Client: What is the target, and where is the site?

Consultant: It is the cytochrome c subunit of a bacterial photosynthetic reaction center. The site spans helices and neighboring loops, mixing hydrophobic and charged residues.

Client: Here is the target: MTTRFLVASLLVLFATGAISETPKENPKVTELLASIKGKENLPAGEVFKNVKLLKDVPAARLLRIMDMGYSRALGVDCDHCHVEDRWEADEKRPKLAAREMMNMTGQINDMLVKMQNIDNTEPAVNCTTCHRGYVKPALQMK

And the starting nanobody, numbered sequentially along its chain: DVQLVESGGGLVQPGGSLRLSCAASESVDPLAVMAWYRQGPGEQRELVAVITSNGVTRYADSVKGRFTISRDNAKNMVYLLMSNLRPEDTAVYYCNRVGGTPWGQGTQVTVSS

Predicted structure:
């Protein structure tokens, strides 16, 4: 005959607050998105000054590409390439280099798609292929 | 955070044509290489066509001369015009950036008399 130990389980009803984890957005991008309210879907070249390679992309999408695609791939914040509050300015060399890198990336992908002797049927590169979270790509295995 | 919505599939007779559309989410870089894939019953997903940001294309041998991939970077859209369809083209068709996840729901293409 087994004696039952009644462990009083404290039923704590957690009223879990409905605090959903929202996707993390760079606060500067959030501020810029607010500044273009009503223009989010216009071409970026019509909303921002001095946009060259992404001028046909909707303005809000350009801001998200800068945050999610470029900043993360290089492990940098906006001020690596930009003068804050003068986003159009070309005075920082990393901004000019990024345009050259974007053109090079497109050309490399054109060449990869034309290669006939690679078993990979879908060869491609992007910023992460070389940079992997750092401004200066590694030239050694470690 | 990348979403892909494929559309334009349907039932078509052999020799017919369809135009598939792909709406990519707002975070897809227009410089990305985009592709169409297909998956037949019990098969692995296979490449159908790719297109670079500059419009350079490549096709699987099984569809070359019959299918045309194109893109509209301003609308973030990718298309697949399929002509002279055959029963072996029956599959779920997907679009994505090369190397990308997640996948969309796809669009069913069925070629049957």
């Amino acid at each position: 005959m087994t004696t039952r130990f009644l462990v009083a389980s404290l039923l704590v009803l957690f009223a879990t607050g409905a605090i959903s984890e929202t996707p993390k957005e760079n606060p500067k991008v959030t501020e810029l998105l607010a500044s273009i309210k009503g223009k989010e879907n216009l071409p970026a070249g019509e909303v921002f000054k001095n946009v060259k390679l992404l001028k046909d992309v909707p303005a809000a999408r350009l801001l998200r590409i800068m945050d999610m695609g470029y900043s993360r791939a290089l492990g940098v914040d906006c001020d690596h390439c930009h003068v804050e509050d003068r986003w159009e300015a070309d005075e920082k060399r990393p901004k000019l280099a990024a345009r050259e890198m974007m053109n090079m990336t497109g050309q490399i992908n054109d060449m990869l798609v034309k290669m006939q002797n690679i078993d990979n049927t879908e060869p491609a590169v992007n910023c992460t292929t070389c940079h992997r979270g750092y401004v200066k790509p590694a030239l050694q295995m470690k | 955070d990348v979403q892909l919505v494929e559309s334009g599939g349907g039932l078509v007779q052999p020799g017919g044509s369809l135009r598939l559309s792909c709406a990519a989410s707002e975070s897809v870089d227009p410089l990305a290489v985009m592709a169409w894939y297909r998956q037949g019953p019990g098969e692995q997903r296979e490449l159908v066509a790719v297109i670079t940001s500059n419009g350079v294309t490549r096709y699987a041998d099984s569809v070359k001369g019959r299918f045309t991939i194109s893109r509209d970077n301003a609308k973030n859209m990718v298309y697949l015009l399929m002509s002279n369809l055959r029963p072996e083209d029956t599959a779920v068709y997907y679009c994505n950036r090369v190397g990308g996840t997640p996948w969309g729901q796809g669009t069913q293409v069925t070629v049957s008399s």

How do they meet?

Consultant: All structures and binding effects here are computed, not measured. CDR1 lies against target R61, I65 and M102, CDR2 against D110 and V113, and CDR3 against E122 and A124.

Client: What do V28->M, P30->L and L31->P do in CDR1?

Consultant: This candidate underperforms the start in silico. M28 rests on target R61, but L30 loses proline's packing against L54, V57 and I65, and P31 leaves M102. The loop's hydrophobic grip seems to loosen.

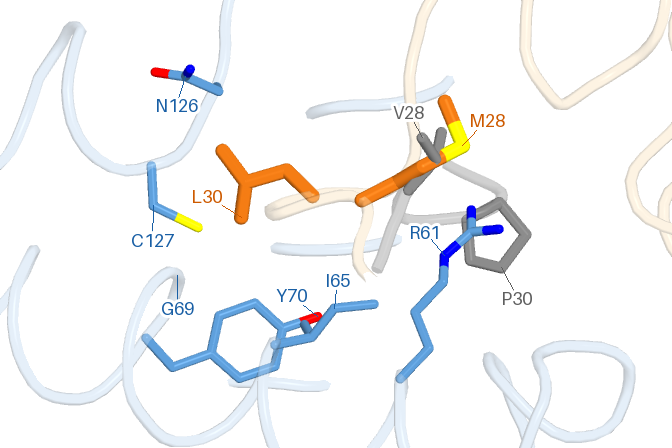
P30->L and V28->M near target R61, I65 and Y70, with old side chains gray, new ones orange and target residues blue. Only one of the repeated predictions is pictured each time, with dashes for its possible hydrogen bonds; the text follows the consensus of the predictions, so the two can differ.

Client: What about E26->L, P30->E and, in CDR2, V50->A?

Consultant: Together they are predicted to be damaging. Leucine cannot keep the salt bridge to target R64, E30 brings charge to a hydrophobic patch and retains only I65, and A50 falls short of V113.

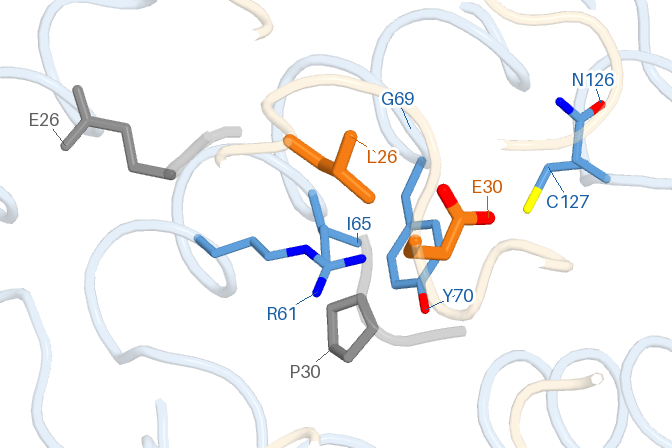
P30->E and E26->L near target R61 and I65.

Client: And E26->Y, V33->A and N54->R?

Consultant: The candidate underperforms in silico. R54 in CDR2 forms a salt bridge with target D110, but Y26 gives up the one with R64, and the smaller A33 in CDR1 loses N109 and A124.

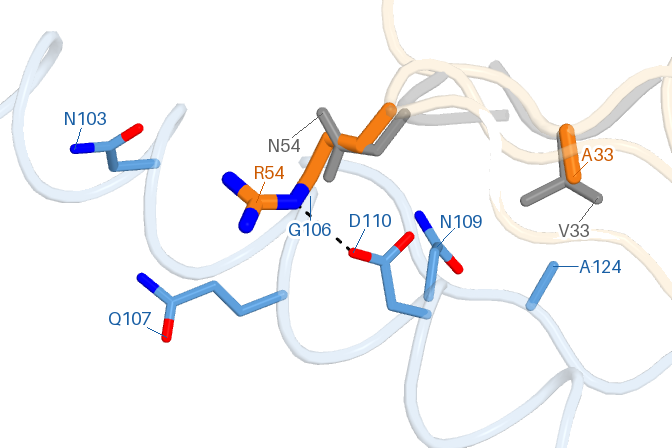
N54->R and V33->A near target G106, N109, D110 and A124.

Client: Suppose N54->R comes with L31->N?

Consultant: That pair outperforms the start in silico and becomes the current lead. Where leucine packed on target M102, N31 hydrogen-bonds to that residue's backbone and to T105, while its own backbone bonds to N109. R54 replaces a hydrogen bond to D110 with a salt bridge. Either mutation could be responsible.

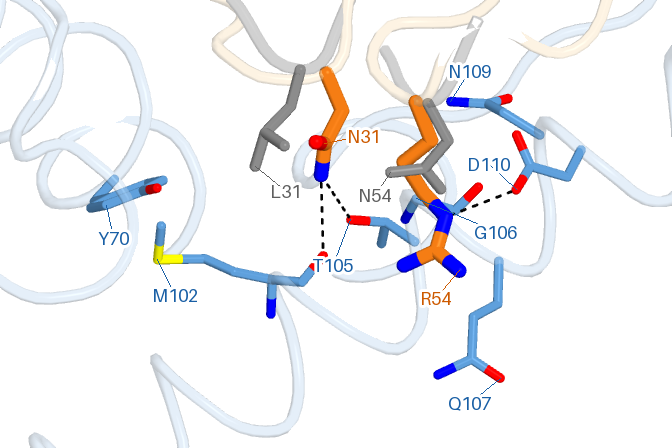
L31->N and N54->R near target M102, T105 and D110.

Client: From there, P30->F, N31->F and, in CDR3, V98->H?

Consultant: These are predicted to be advantageous, and all carry forward. F30 spans target L54, V57, I65 and M102. F31 trades side-chain hydrogen bonds for packing on M102, T105, G106 and N126, and H98 adds a bond to the E122 backbone. Burying broad rings plausibly pays here.

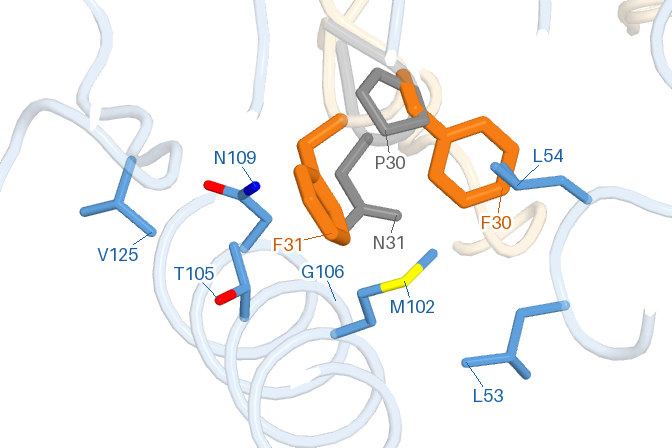
N31->F and P30->F near target L54, M102, T105 and G106.

Client: How do F30->R, V33->I and H98->R fare?

Consultant: They are predicted to be severely damaging, leaving no reliable pose. I can only infer that arginine's charge is unwelcome among the hydrophobic target residues F30 covered.

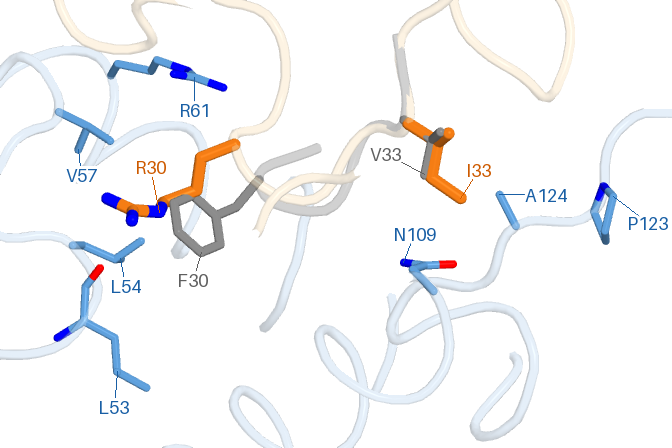
F30->R and V33->I, overlaid on the earlier pose near target L54, V57 and N109.

Client: S27->R, F31->L and R58->D?

Consultant: This set underperforms the current lead by a wide margin in silico. R27 loses serine's backbone bond to target R61, and L31 keeps only T105. In CDR2, D58 finds a salt bridge with K114 but drops the bond to the M115 backbone.

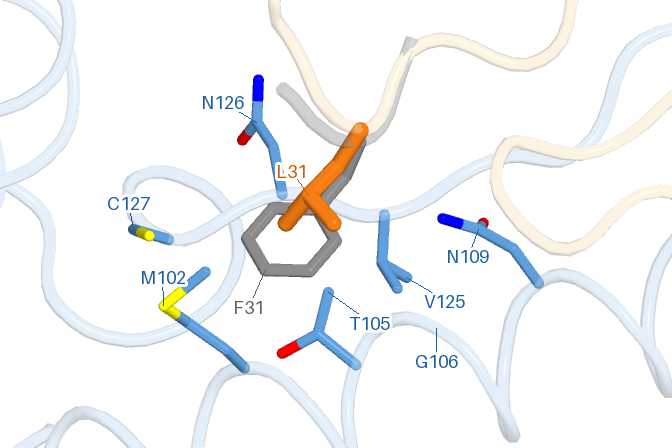
F31->L near target M102, T105 and G106.

Client: And F31->L with R58->K?

Consultant: The prediction is damaging, though less so. L31 holds target M102 and T105 but misses G106 and N126, suggesting that leucine covers too little. K58 lies against V113 without arginine's bond to M115.

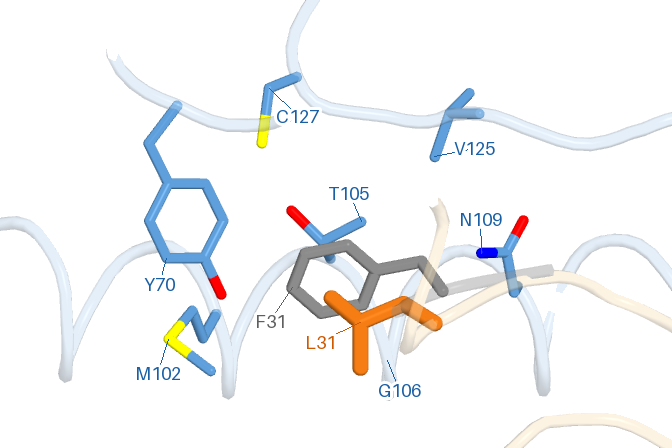
F31->L near target M102, T105 and N109.

Client: What of V33->T, R54->N and V56->L?

Consultant: The candidate underperforms badly in silico, with no trustworthy pose. The old side chains touched target N109, A124 and D110, but those contacts don't reveal which mutation is to blame.

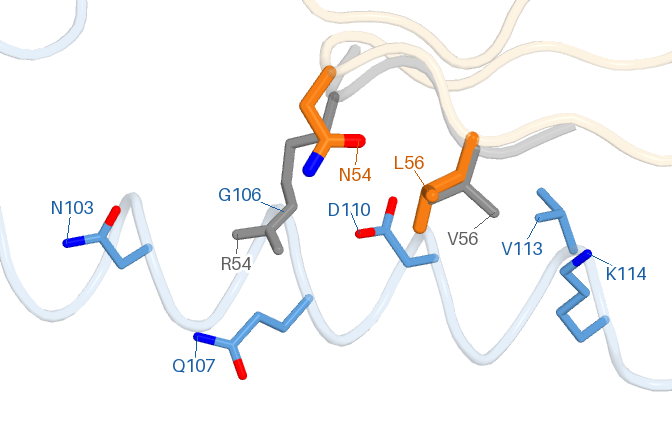
R54->N and V56->L, overlaid on the earlier pose near target D110 and K114.

Client: E26->W, V28->W and R54->N?

Consultant: This combination outperforms the current lead in silico and replaces it. W26 packs against target A60 and R64, giving up the salt bridge, while W28 covers M68 and G69, where valine touched R64 and M68. N54 returns to hydrogen-bonding with D110. The broad indole rings may more than repay the lost charge pairs.

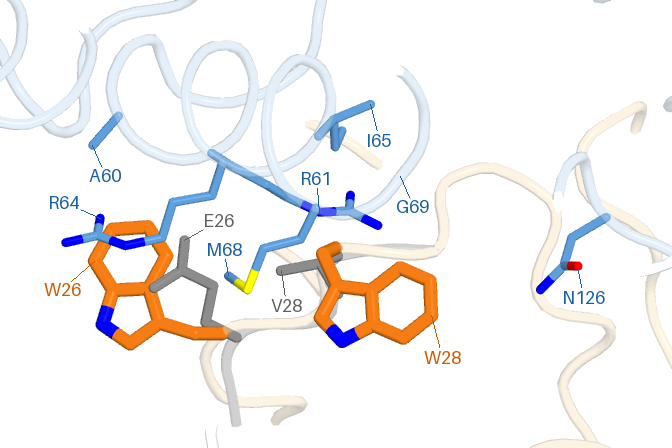
V28->W and E26->W near target A60, R64, M68 and G69.

Client: Then W26->G, W28->L and, in CDR2, T52->I?

Consultant: A heavily damaging set, by prediction, with no dependable pose. It removes the rings on target A60, R64, M68 and G69, along with the hydroxyl that bonds to D110. Any of these losses could matter.

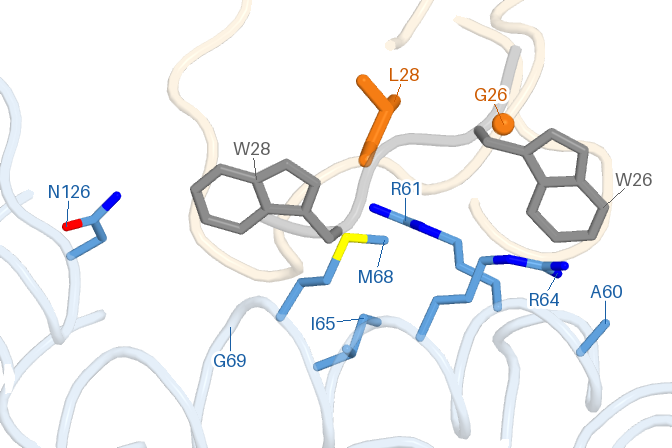
W28->L and W26->G, overlaid on the earlier pose near target R64 and M68.

Client: How about W26->Y and F30->L?

Consultant: The pair underperforms in silico. Y26 leaves target A60 and R64 and merely grazes R61, while L30 keeps L54 and I65 but loses V57 and M102. Both replacements seem to lack reach.

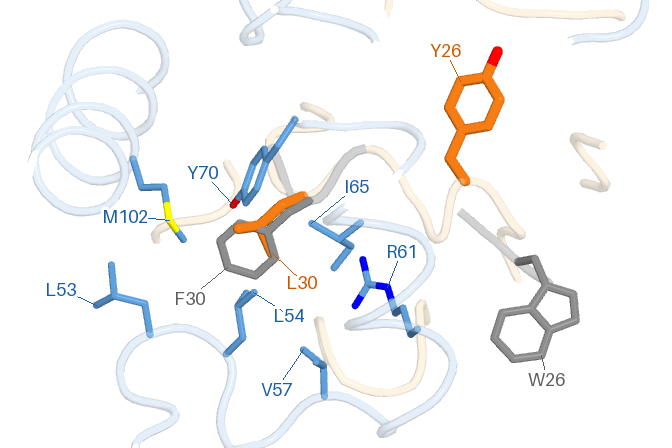
F30->L and W26->Y near target L54, V57, R61 and I65.

Client: F31->M, V33->G and T52->I?

Consultant: These are predicted to be very damaging, and the placement is uncertain. They remove the ring on target M102, the valine against N109 and A124, and the hydroxyl at D110, so the cause may be shared.

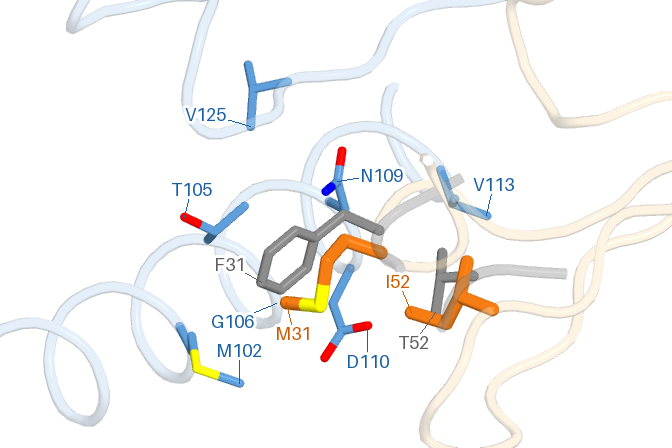
F31->M and T52->I near target M102, T105 and D110.

Client: What happens with W28->I, G55->R and H98->V?

Consultant: In silico, it underperforms sharply. I28 keeps target M68 but not G69, and V98 packs on E122 and A124 but cannot make histidine's bond to the P123 backbone. R55 in CDR2, like the glycine, finds no lasting partner.

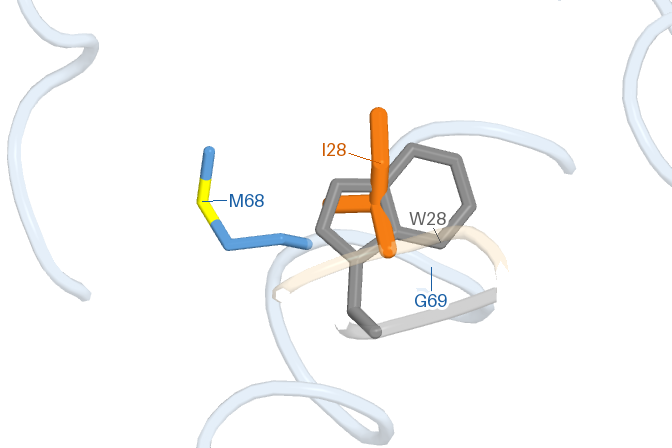
W28->I near target M68 and G69.

Client: And D29->S, F30->I and N54->D?

Consultant: The predicted effect is strongly damaging, with no credible pose. D29 was bonded to target N126, and F30 filled the hydrophobic patch. D54 would put a negative charge beside target D110, so repulsion may contribute.

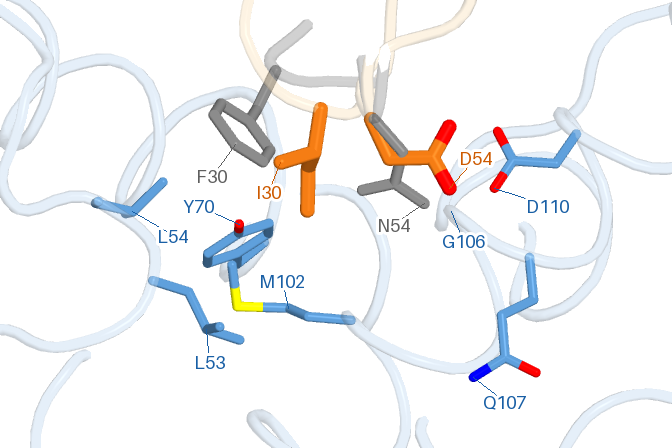
F30->I and N54->D, overlaid on the earlier pose near target L54, M102 and D110.

Client: F30->Y, V33->I and R58->K?

Consultant: They are predicted to be tolerated, roughly matching the current lead, which stays. Y30 covers the same target residues as phenylalanine, and I33 adds V113 to valine's contacts. K58 loses arginine's bonds to the V113 and M115 backbones. Small gains and losses may cancel.

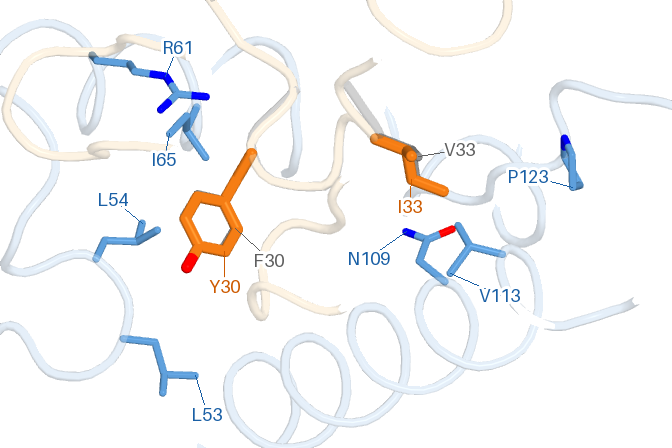
F30->Y and V33->I near target L54, I65, N109 and V113.

Client: What about F31->P, V56->R and R58->K?

Consultant: This candidate underperforms greatly in silico and has no convincing pose. Proline removes both the ring and the backbone NH, likely breaking the bond to target N109. R56 would bring positive charge near target K114, where valine packed.

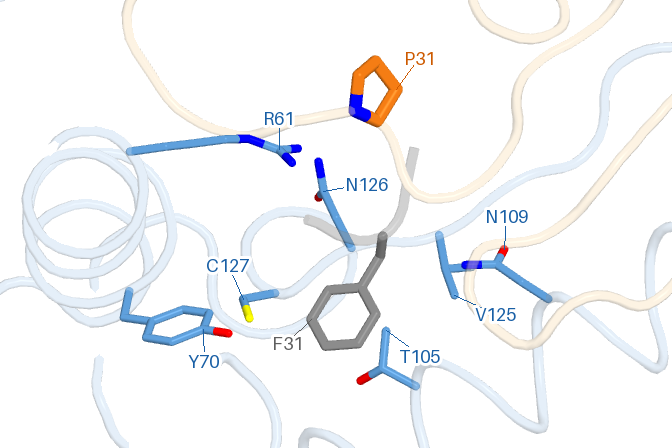
F31->P, overlaid on the earlier pose near target T105 and N109.

Client: Which design comes out best?

Consultant: The one carrying E26->W, V28->W, P30->F, L31->F and V98->H, with N54 restored. It far outperforms the start in silico, with a confidently predicted interface.

Its sequence is: DVQLVESGGGLVQPGGSLRLSCAASWSWDFFAVMAWYRQGPGEQRELVAVITSNGVTRYADSVKGRFTISRDNAKNMVYLLMSNLRPEDTAVYYCNRHGGTPWGQGTQVTVSS

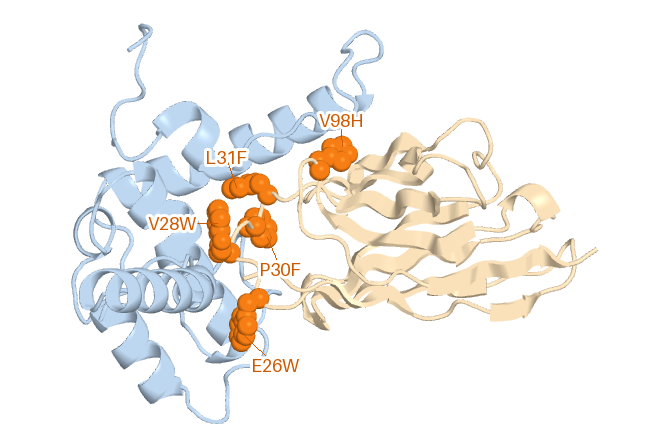
The whole final complex, with the target pale blue, the nanobody pale orange and side chains that differ from the start as orange spheres.

Client: So what does this target want?

Consultant: The predictions favor an aromatic CDR1: tryptophan at 26 against target A60 and R64, tryptophan at 28 over M68 and G69, phenylalanine or tyrosine at 30 on L54, V57, I65 and M102, and phenylalanine at 31 along M102, T105 and G106. Valine or isoleucine suits 33.

Around that core, they favor hydrogen bonds: binder D29 to target N126, T52 and N54 to D110, and H98 to the P123 backbone. Arginine also fits at 54, and lysine can stand in for arginine at 58 in one combination.

They disfavor shrinking the rings or position 33, charge at 30, proline at 31, isoleucine at 52 and an acid facing target D110. Since the mutations come in groups, each single-position preference remains an inference.